# Editing an antibody against a Rhizobium prophage antirepressor-like protein

Target, the prophage antirepressor-like protein from Rhizobium: MNFPRINTMTTEMHTGDVQRLRFVVLNGSAAYFLAKDVGSLIGLRADDDGDYRSVLEQFGISFFDAVVSDQSGPIGSHALITEQDYKRLIAEAIKRLAVA

Starting antibody Fv, with each chain numbered sequentially: VH: QVQLVQSGAEVKKPGASVKVSCKASGYTFTDYAIHWVRQAPGQGLEWMGTIVPELNLKNYAQKFQGRVSMTRDTSTSTVYMELSSLRYEDTAVYYCARASRNLTFSLADLLNSPLDYWGQGTLVTVSS VL: QSVLTQPASVSGSPGQSITISCTGTSSDVGDDGYVSWYQQHPGKAPKLMIYEVSKRPSGVSSRFSGSKSGNTASLTISGLQAEDEADYYCFSFLNYTQAVFGGGTKLTVL

Here is the predicted structure of the unmutated complex.
């Protein structure tokens, strides 16, 4: 079984805490990001269940579920967003920070 | 006329930290990743990590995880590499280098980009 | 951490062709991995000579060429000249977040 392998980068949150950003590359070129990492990175509030889907949908973001893996094997199904939508979310977050 | 200009040579004692700066000019600083690479005397090149300034994303070589920190100041177009708990074997020339592709391409392409422009190098000597 | 293996040294005479090898694994050199090559003269910063296995940056002589077969990338310098005497490093990404240099090859022009 060849589930896509997680790649991880890090950043600092506004609190100084280190935040991870996980993504997978499909078909050798297209990056897809774990929706919950993106939501946390840009400071969105999750639902009571820790889910970012409803807030991301308000930005017009579509996502799909896929099983992803790490060095230990599959780590379950995760909501993924496209790189294009990731870029849109980052641009919107930057605009909100500039206004605030 | 892309240019990366690094801070001057440093002499440090074991156990100290060093912070090397790399000031970029001639391009849109926040659009390109910067890599840090070191070279001990008489040795080869060793990749240390990457910073993507616009997104403040970093990734460090496993060897340096826990000792290296890469930061940036977008107002001065400068990246920094800080190496802590210095040892004698950390004596090296430290280079910053720019990835050739910017964020208007895909992140995957940016992270796979070759290093097209290099700073002049900063000698860090660790001695007692 | 993966290691890219290069010969420690190679030599050639002016006008000849030489090839420097860079051997890794299927996960860095052999798959869809991109390999780049850097030239370094003593006391100078490295210079990009070849990227994406075989592409040359603007301003790099067509005497420099690159190729890949299996888990081995190769840098070939034709029409060898005295100024080609330098250290040469291959560089590959293990994945999108990790990268590694080869050990380096000293080219001597005799």
């Amino acid at each position: 079984m060849n589930f896509p392998r997680i790649n991880t980068m890090t950043t600092e949150m506004h609190t100084g805490d280190v935040q991870r950003l996980r993504f997978v590359v499909l078909n050798g070129s297209a990056a897809y990001f774990l929706a919950k990492d993106v939501g946390s990175l840009i400071g969105l509030r999750a639902d009571d269940d820790g889910d970012y889907r409803s807030v991301l949908e308000q930005f017009g973001i579509s996502f799909f579920d896929a099983v992803v893996s790490d060095q230990s094997g599959p780590i379950g199904s995760h909501a993924l967003i496209t790189e294009q939508d990731y870029k849109r979310l980052i641009a919107e977050a930057i605009k909100r920070l500039a206004v605030a | 006329q892309v240019q990366l200009v690094q801070s001057g040579a440093e002499v440090k004692k074991p156990g100290a930290s060093v912070k090397v700066s790399c000031k970029a000019s001639g391009y849109t600083f926040t659009d390109y990743a910067i890599h840090w690479v070191r070279q001990a005397p008489g040795q080869g090149l060793e990749w240390m990590g990457t910073i993507v300034p616009e997104l403040n994303l970093k990734n460090y070589a496993q060897k340096f995880q826990g000792r290296v920190s890469m930061t940036r100041d977008t107002s001065t177009s400068t990246v920094y590499m800080e190496l802590s708990s210095l040892r004698y074997e950390d004596t090296a020339v430290y280079y910053c280098a720019r990835a050739s592709r910017n964020l208007t391409f895909s992140l995957a392409d940016l992270l796979n980009s070759p290093l097209d422009y290099w700073g002049q190098g900063t000698l860090v000597t660790v001695s007692s | 951490q993966s290691v890219l293996t290069q010969p420690a040294s190679v030599s050639g005479s002016p006008g000849q062709s030489i090839t420097i090898s860079c051997t890794g694994t299927s996960s860095d050199v052999g798959d869809d991995g991109y390999v780049s090559w850097y030239q370094q003269h003593p006391g100078k910063a490295p210079k990009l000579m070849i990227y994406e296995v075989s592409k040359r940056p603007s301003g790099v002589s067509s005497r420099f060429s690159g190729s890949k077969s299996g888990n081995t990338a190769s840098l070939t310098i034709s029409g060898l000249q005295a100024e080609d005497e330098a250290d040469y490093y291959c560089f590959s990404f293990l994945n999108y977040t990790q990268a590694v240099f080869g050990g380096g090859t000293k080219l001597t022009v005799l």

All structures here are computed rather than measured, and every change in binding reflects how a structure prediction model scores that variant's interface.

## Round 1: heavy L103G

L103G removes the side chain of heavy Leu103 in CDR-H3, whose backbone hydrogen-bonds to target Lys87. Predicted affinity is higher, and this variant becomes the template, the design on which further edits are made.

Heavy Gly103 makes no lasting contact, but heavy Asn56 gains a hydrogen bond to the backbone of target Glu12, and light Thr97 meets target Met9. Glycine's flexibility may let this particular design settle differently.

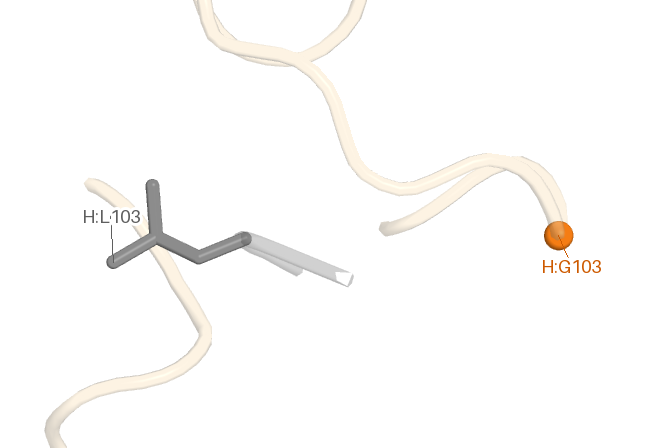
Heavy L103G, with the old side chain gray and the new residue orange; target residues, blue in close-ups, are too distant to appear. Throughout, dashed lines are the polar contacts of just the one model drawn; the discussion ignores those that don't recur across predictions.

## Round 2: heavy K58L and light Y96F

Heavy Lys58 in CDR-H2 pairs backbone to backbone with target Thr10 and forms a salt bridge with target Glu12. Light Tyr96 in CDR-L3 rests against target Asn7, Phe23 and Val25. K58L removes the charge, and Y96F the hydroxyl.

The pair is inferior by the score and is dropped. The model cannot place the antibody reliably, and either edit could be responsible.

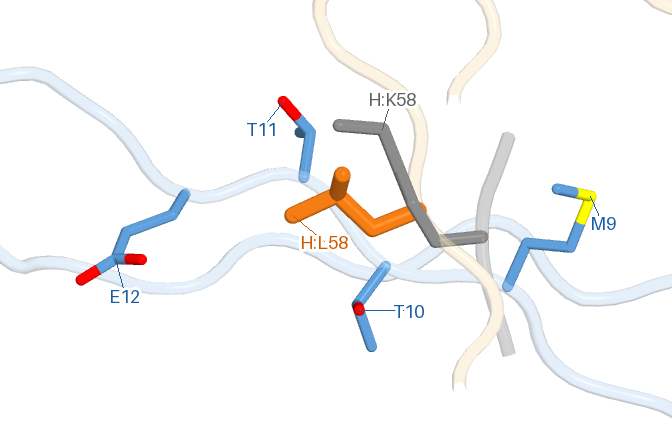
Heavy K58L beside target Met9, Thr10, Thr11 and Glu12.

## Round 3: heavy K58N

K58N alone replaces the same lysine with a short, neutral amide. Predicted affinity is lower, the binding geometry is uncertain, and the template stands. Neither asparagine nor leucine can form the salt bridge to target Glu12, which may matter in this template.

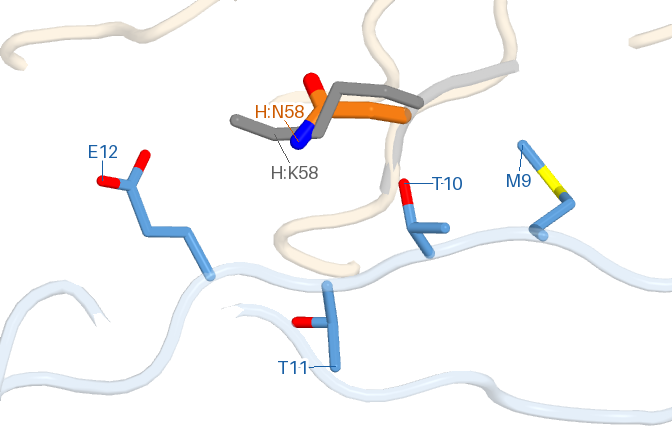
Heavy K58N with target Met9 through Glu12.

## Round 4: heavy L111I

Heavy Leu111 in CDR-H3 lies against target Met9 and Phe23, and L111I moves its branch point toward the backbone. Predicted affinity is far lower, so leucine stays. There is no dependable structure to inspect, but the two residues are isomers, which suggests that shape matters here as well as hydrophobicity.

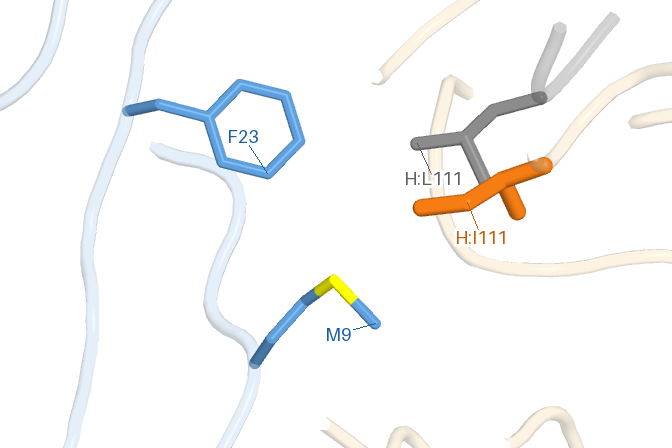
Heavy L111I near target Met9 and Phe23.

## Round 5: heavy F105I

F105I takes the aromatic ring from heavy Phe105, which only grazes target Lys87. Predicted affinity is about the same, and the template is kept. Isoleucine makes no consistent contact, so the ring probably adds little to the interface.

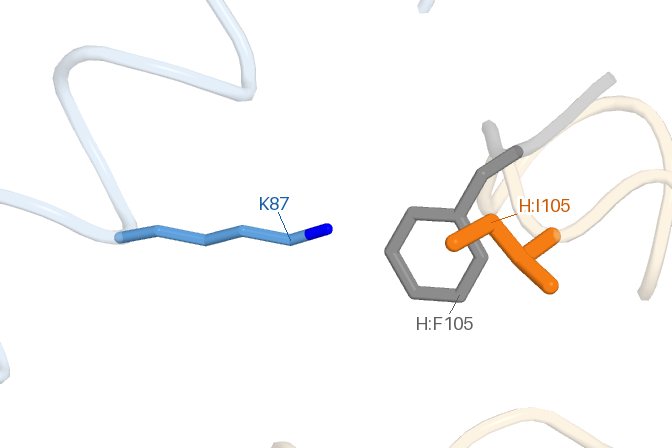
Heavy F105I beside target Lys87.

## Round 6: heavy L57S

Heavy Leu57 nestles among the target's strand residues Met9, Thr11 and Leu21. L57S makes it small and polar. The variant is far inferior by the score and is discarded. No convincing complex emerges, plausibly because serine cannot cover this largely nonpolar patch.

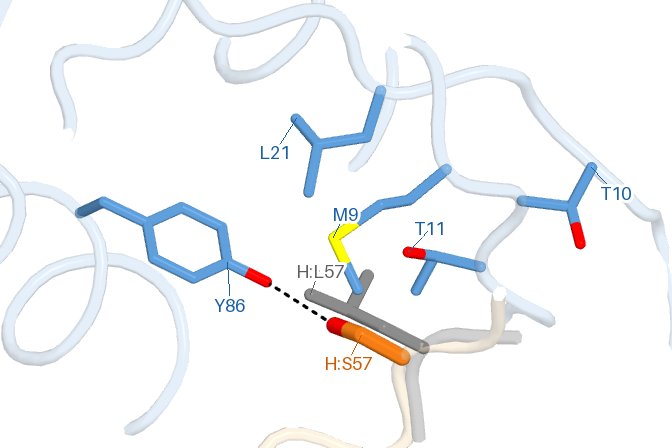
Heavy L57S among target Met9, Thr11, Leu21 and Tyr86.

## Round 7: heavy L57H and light Y96H

L57H and Y96H put histidine at two sites: heavy Leu57, beside target Met9, Thr11 and Leu21, and light Tyr96, beside target Asn7, Phe23 and Val25. With predicted affinity far lower, neither is kept. The antibody's placement is unresolved. A polar ring may suit these surfaces poorly, though the two effects cannot be separated.

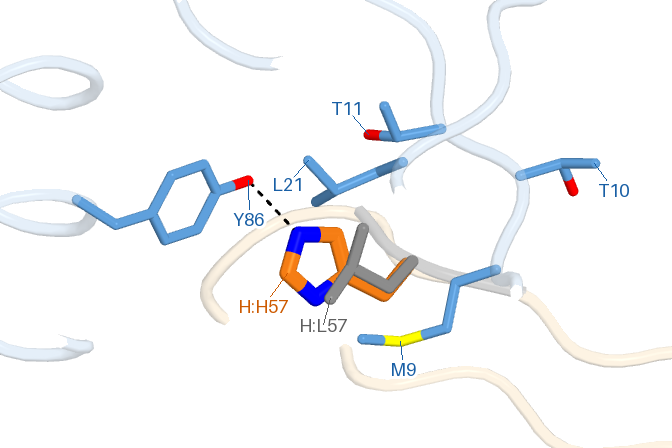
Heavy L57H among target Met9, Thr11, Leu21 and Tyr86.

## Round 8: heavy L55K and N59Y

Heavy Leu55 touches target Tyr86 and Lys87, while heavy Asn59 touches target Met9. L55K adds a positive charge and N59Y a large ring.

By the score the pair is far inferior, and the template stands. Repulsion from target Lys87 or crowding at target Met9 could explain this, but there is no trustworthy structure to check.

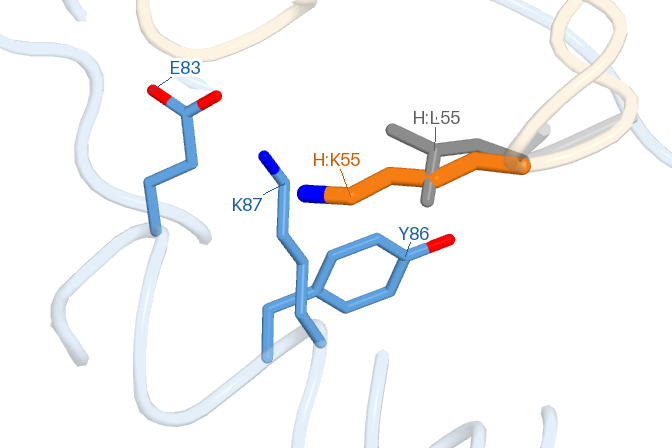
Heavy L55K overlaid on the template's pose, with target Glu83, Tyr86 and Lys87.

## Round 9: heavy N56E and L107F

Heavy Asn56 hydrogen-bonds to the backbone of target Glu12 and, through its own backbone, to target Thr11. Heavy Leu107 in CDR-H3 leans on target Phe23 and Phe33, with a backbone bond to target Glu83. N56E adds a negative charge and L107F an aromatic ring. Predicted affinity is higher, and both edits enter the template.

Heavy Phe107 keeps leucine's contacts and also presses against target Met9 and Glu83. Heavy Glu56 keeps only the bond to target Thr11, and heavy Lys58 loses its salt bridge. Heavy Leu55 shifts from target Tyr86 to Ile90 and gains a backbone bond to target Thr11. Better filling of the aromatic patch is a plausible reason, although this round does not isolate it.

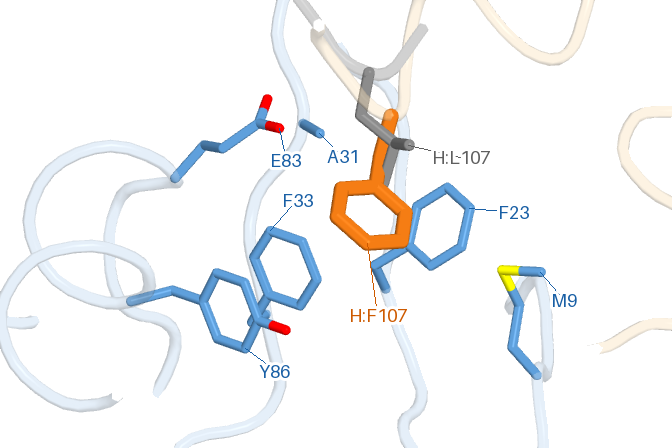
Heavy L107F amid target Met9, Phe23, Phe33 and Glu83.

## Round 10: heavy E54L and T104E

Heavy Glu54 just brushes target Ile90, as heavy Thr104 does target Lys87. E54L removes a negative charge from CDR-H2, and T104E adds one to CDR-H3. The result is superior by the score and becomes the template.

Heavy Leu54 now reaches target Ile94, while heavy Glu104 still only skims target Lys87, with no salt bridge. Leucine probably suits this nonpolar helix face better than glutamate, but either edit may contribute.

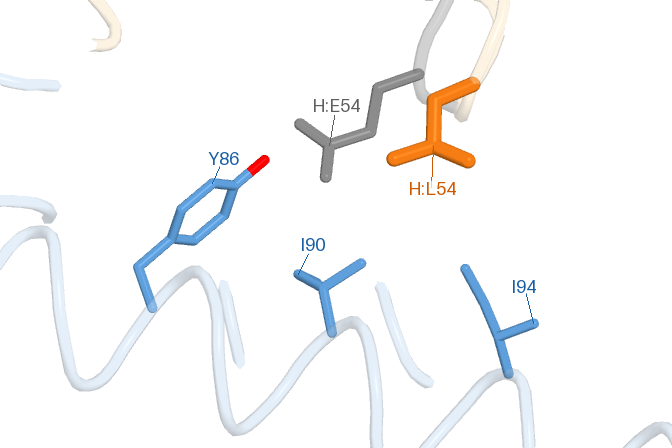
Heavy E54L facing target Tyr86, Ile90 and Ile94.

## Round 11: heavy V52I and light D28N

V52I enlarges heavy Val52, which hardly reaches target Met9. D28N neutralizes light Asp28 in CDR-L1, which has no regular target partner. Predicted affinity is essentially unchanged, and neither edit is adopted.

Heavy Ile52 does settle against target Met9, but heavy Asn59 and light Thr97 lose touch with that residue, and heavy Lys58 loses a bond to target Thr10. The gains and losses may cancel.

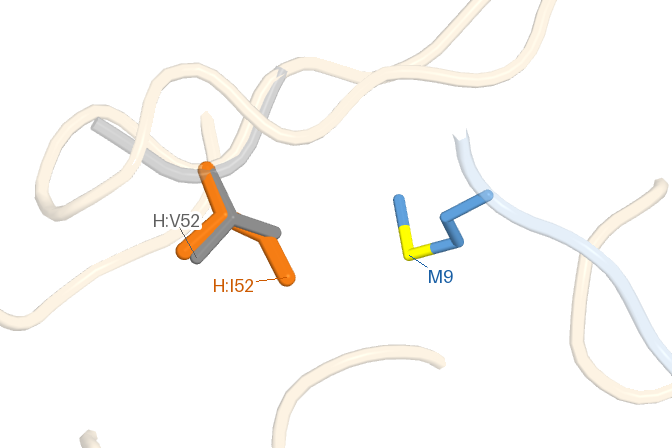
Heavy V52I next to target Met9.

## Round 12: heavy L54I and light D32L

L54I reshapes heavy Leu54, which touches target Ile94. D32L puts a nonpolar side chain at light Asp32, which has no stable target contact. Predicted affinity comes out lower, so the template stays.

Heavy Ile54 still meets target Ile94, while light Thr97 loses target Met9. That loss also occurs in round 11, so the contacts do not clearly explain the result.

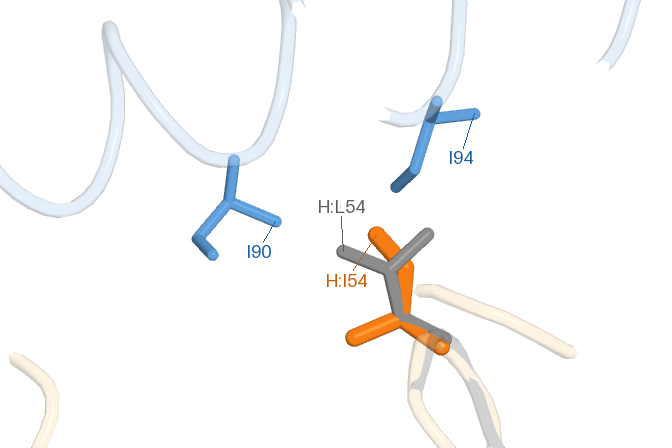
Heavy L54I facing target Ile90 and Ile94.

## Round 13: heavy F107L and light Y96F

F107L returns heavy Phe107, against target Phe23 and Phe33, to leucine. Y96F removes the hydroxyl of light Tyr96, against target Asn7, Phe23 and Val25. This combination is far inferior by the score and is set aside.

Both positions keep their partners, and light Phe96 even adds a backbone bond to target Asn7, so the contacts leave the drop unexplained. It fits a preference for a ring at heavy 107, but the missing hydroxyl could also matter.

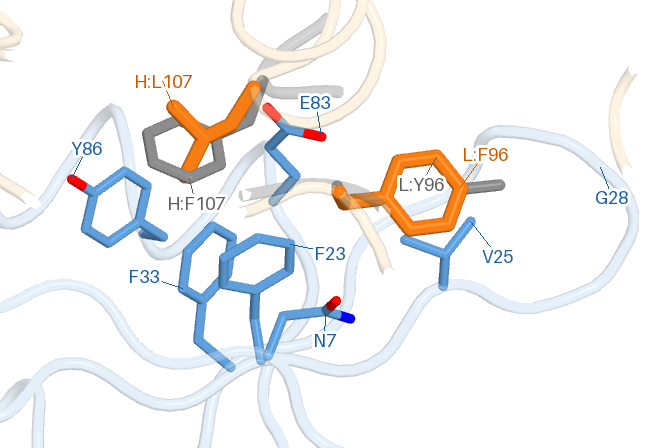
Heavy F107L and light Y96F with target Asn7, Phe23, Val25, Phe33 and Glu83.

## Round 14: heavy L55Y

Heavy Leu55 sits against target Ile90, its backbone bonded to target Thr11. L55Y introduces a bulky ring with a polar tip. Predicted affinity is much lower, and leucine remains.

Tyrosine keeps both contacts and reaches target Leu41, but heavy Leu57 loses contact with target Thr11. The extra bulk may disturb how CDR-H2 lies along the target strand.

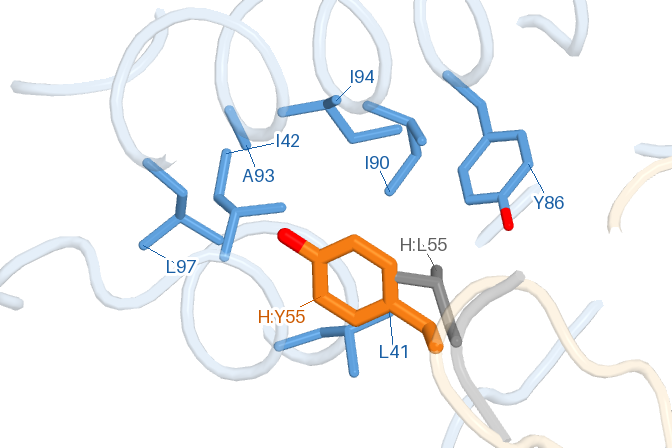
Heavy L55Y near target Leu41, Tyr86, Ile90 and Ile94.

## Round 15: heavy G103L

G103L restores leucine at heavy Gly103, whose backbone now bonds to target Lys87. The variant is level with the template by the score, so glycine stays.

The bond survives, and light Tyr96 gains a backbone bond to target Asn7. Glycine's advantage in round 1 apparently depends on the surrounding sequence.

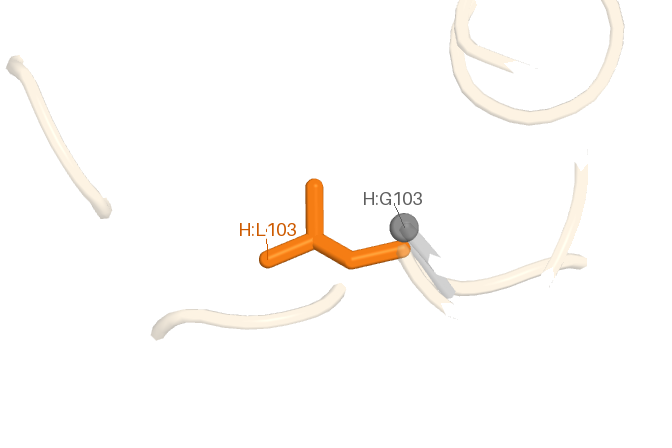
Heavy G103L, with no target residue near enough to draw.

## Round 16: heavy F107W and light Y96E

F107W enlarges the heavy-chain ring against target Phe23 and Phe33. Y96E replaces the light-chain ring on target Asn7, Phe23 and Val25 with an acid. Together they give lower predicted affinity and are not kept.

Heavy Trp107 spreads onto target Met9, Leu21 and Tyr86, while heavy Leu111 loses target Met9. Light Glu96 only grazes target Arg5 and Asn7. Losing the tyrosine's packing may outweigh any gain, but tryptophan's own effect is unknown.

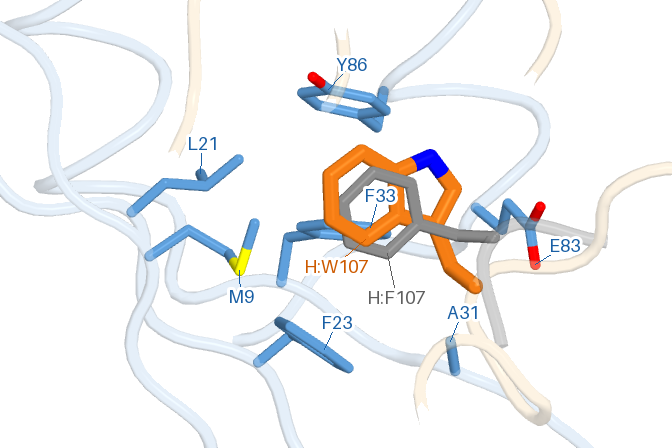
Heavy F107W amid target Met9, Leu21, Phe23, Phe33 and Tyr86.

## Round 17: heavy F107G

F107G strips heavy Phe107 of the side chain that meets target Phe23 and Phe33. Predicted affinity is far lower, and the template is retained. The model finds no secure binding arrangement, probably because glycine leaves the aromatic patch uncovered and loosens the loop.

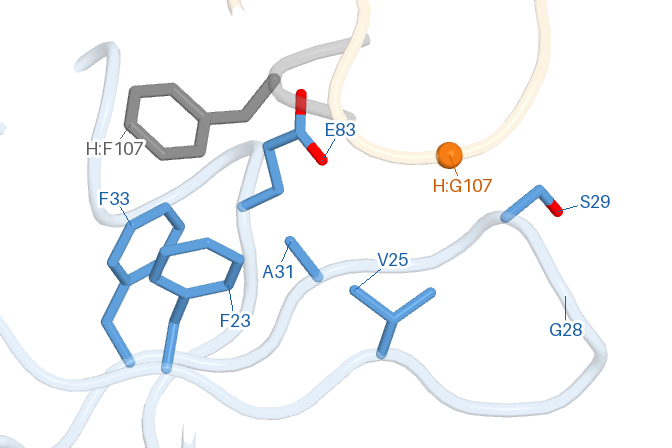
Heavy F107G overlaid on the template's pose, with target Phe23, Val25, Phe33 and Glu83.

## Round 18: heavy L55S

L55S puts a small polar residue where heavy Leu55 meets target Ile90. By the score it is far inferior, so leucine stays.

Serine preserves the backbone bond to target Thr11 but loses the contact with target Ile90. Taken with the tyrosine and lysine variants, this suggests a site suited to a medium-sized nonpolar side chain.

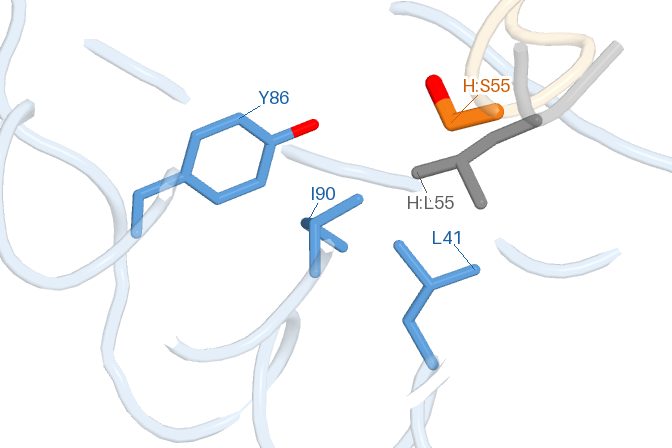
Heavy L55S near target Leu41, Tyr86 and Ile90.

## The design with heavy E54L, N56E, L103G, T104E and L107F

The best design is the template from round 10. Its predicted affinity is far higher than the starting antibody's, and its interface is modelled with confidence.

Final sequence: VH: QVQLVQSGAEVKKPGASVKVSCKASGYTFTDYAIHWVRQAPGQGLEWMGTIVPLLELKNYAQKFQGRVSMTRDTSTSTVYMELSSLRYEDTAVYYCARASRNGEFSFADLLNSPLDYWGQGTLVTVSS VL: QSVLTQPASVSGSPGQSITISCTGTSSDVGDDGYVSWYQQHPGKAPKLMIYEVSKRPSGVSSRFSGSKSGNTASLTISGLQAEDEADYYCFSFLNYTQAVFGGGTKLTVL

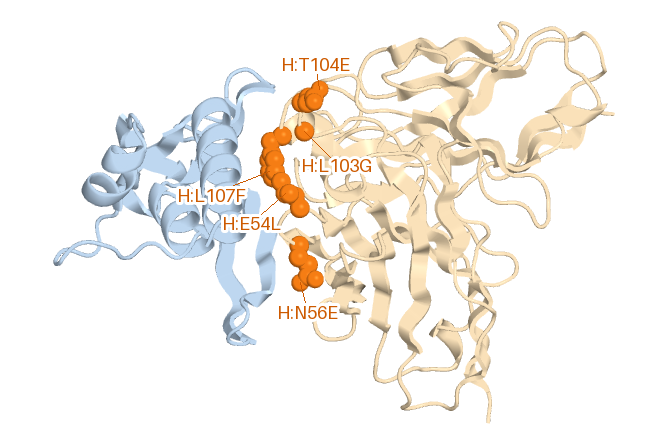
The final complex, with the target pale blue, the antibody pale orange and the changed side chains as orange spheres.

## What this target wants from a binder

The predictions favor nonpolar cover over the target's strands: leucine at heavy 57 against target Met9 and Leu21, phenylalanine at heavy 107 against target Phe23 and Phe33, and leucine at heavy 111 against target Met9 and Phe23. Tyrosine at light 96 also appears preferred, though it is never edited alone.

On the target's helix, they favor leucine at heavy 55 against target Ile90 and, less certainly, at heavy 54 against target Ile94. Heavy-chain backbone bonds to target Thr10, Thr11, Glu83 and Lys87 complete the interface. Lysine remains the best-supported choice at heavy 58, even though its salt bridge does not persist.

The predictions argue against shrinking heavy 55 or 57 to serine or heavy 107 to glycine, enlarging heavy 55 to tyrosine, and shifting the branch at heavy 111. They favor side chains that fit without displacing their neighbours, since added contacts alone do not ensure higher predicted affinity.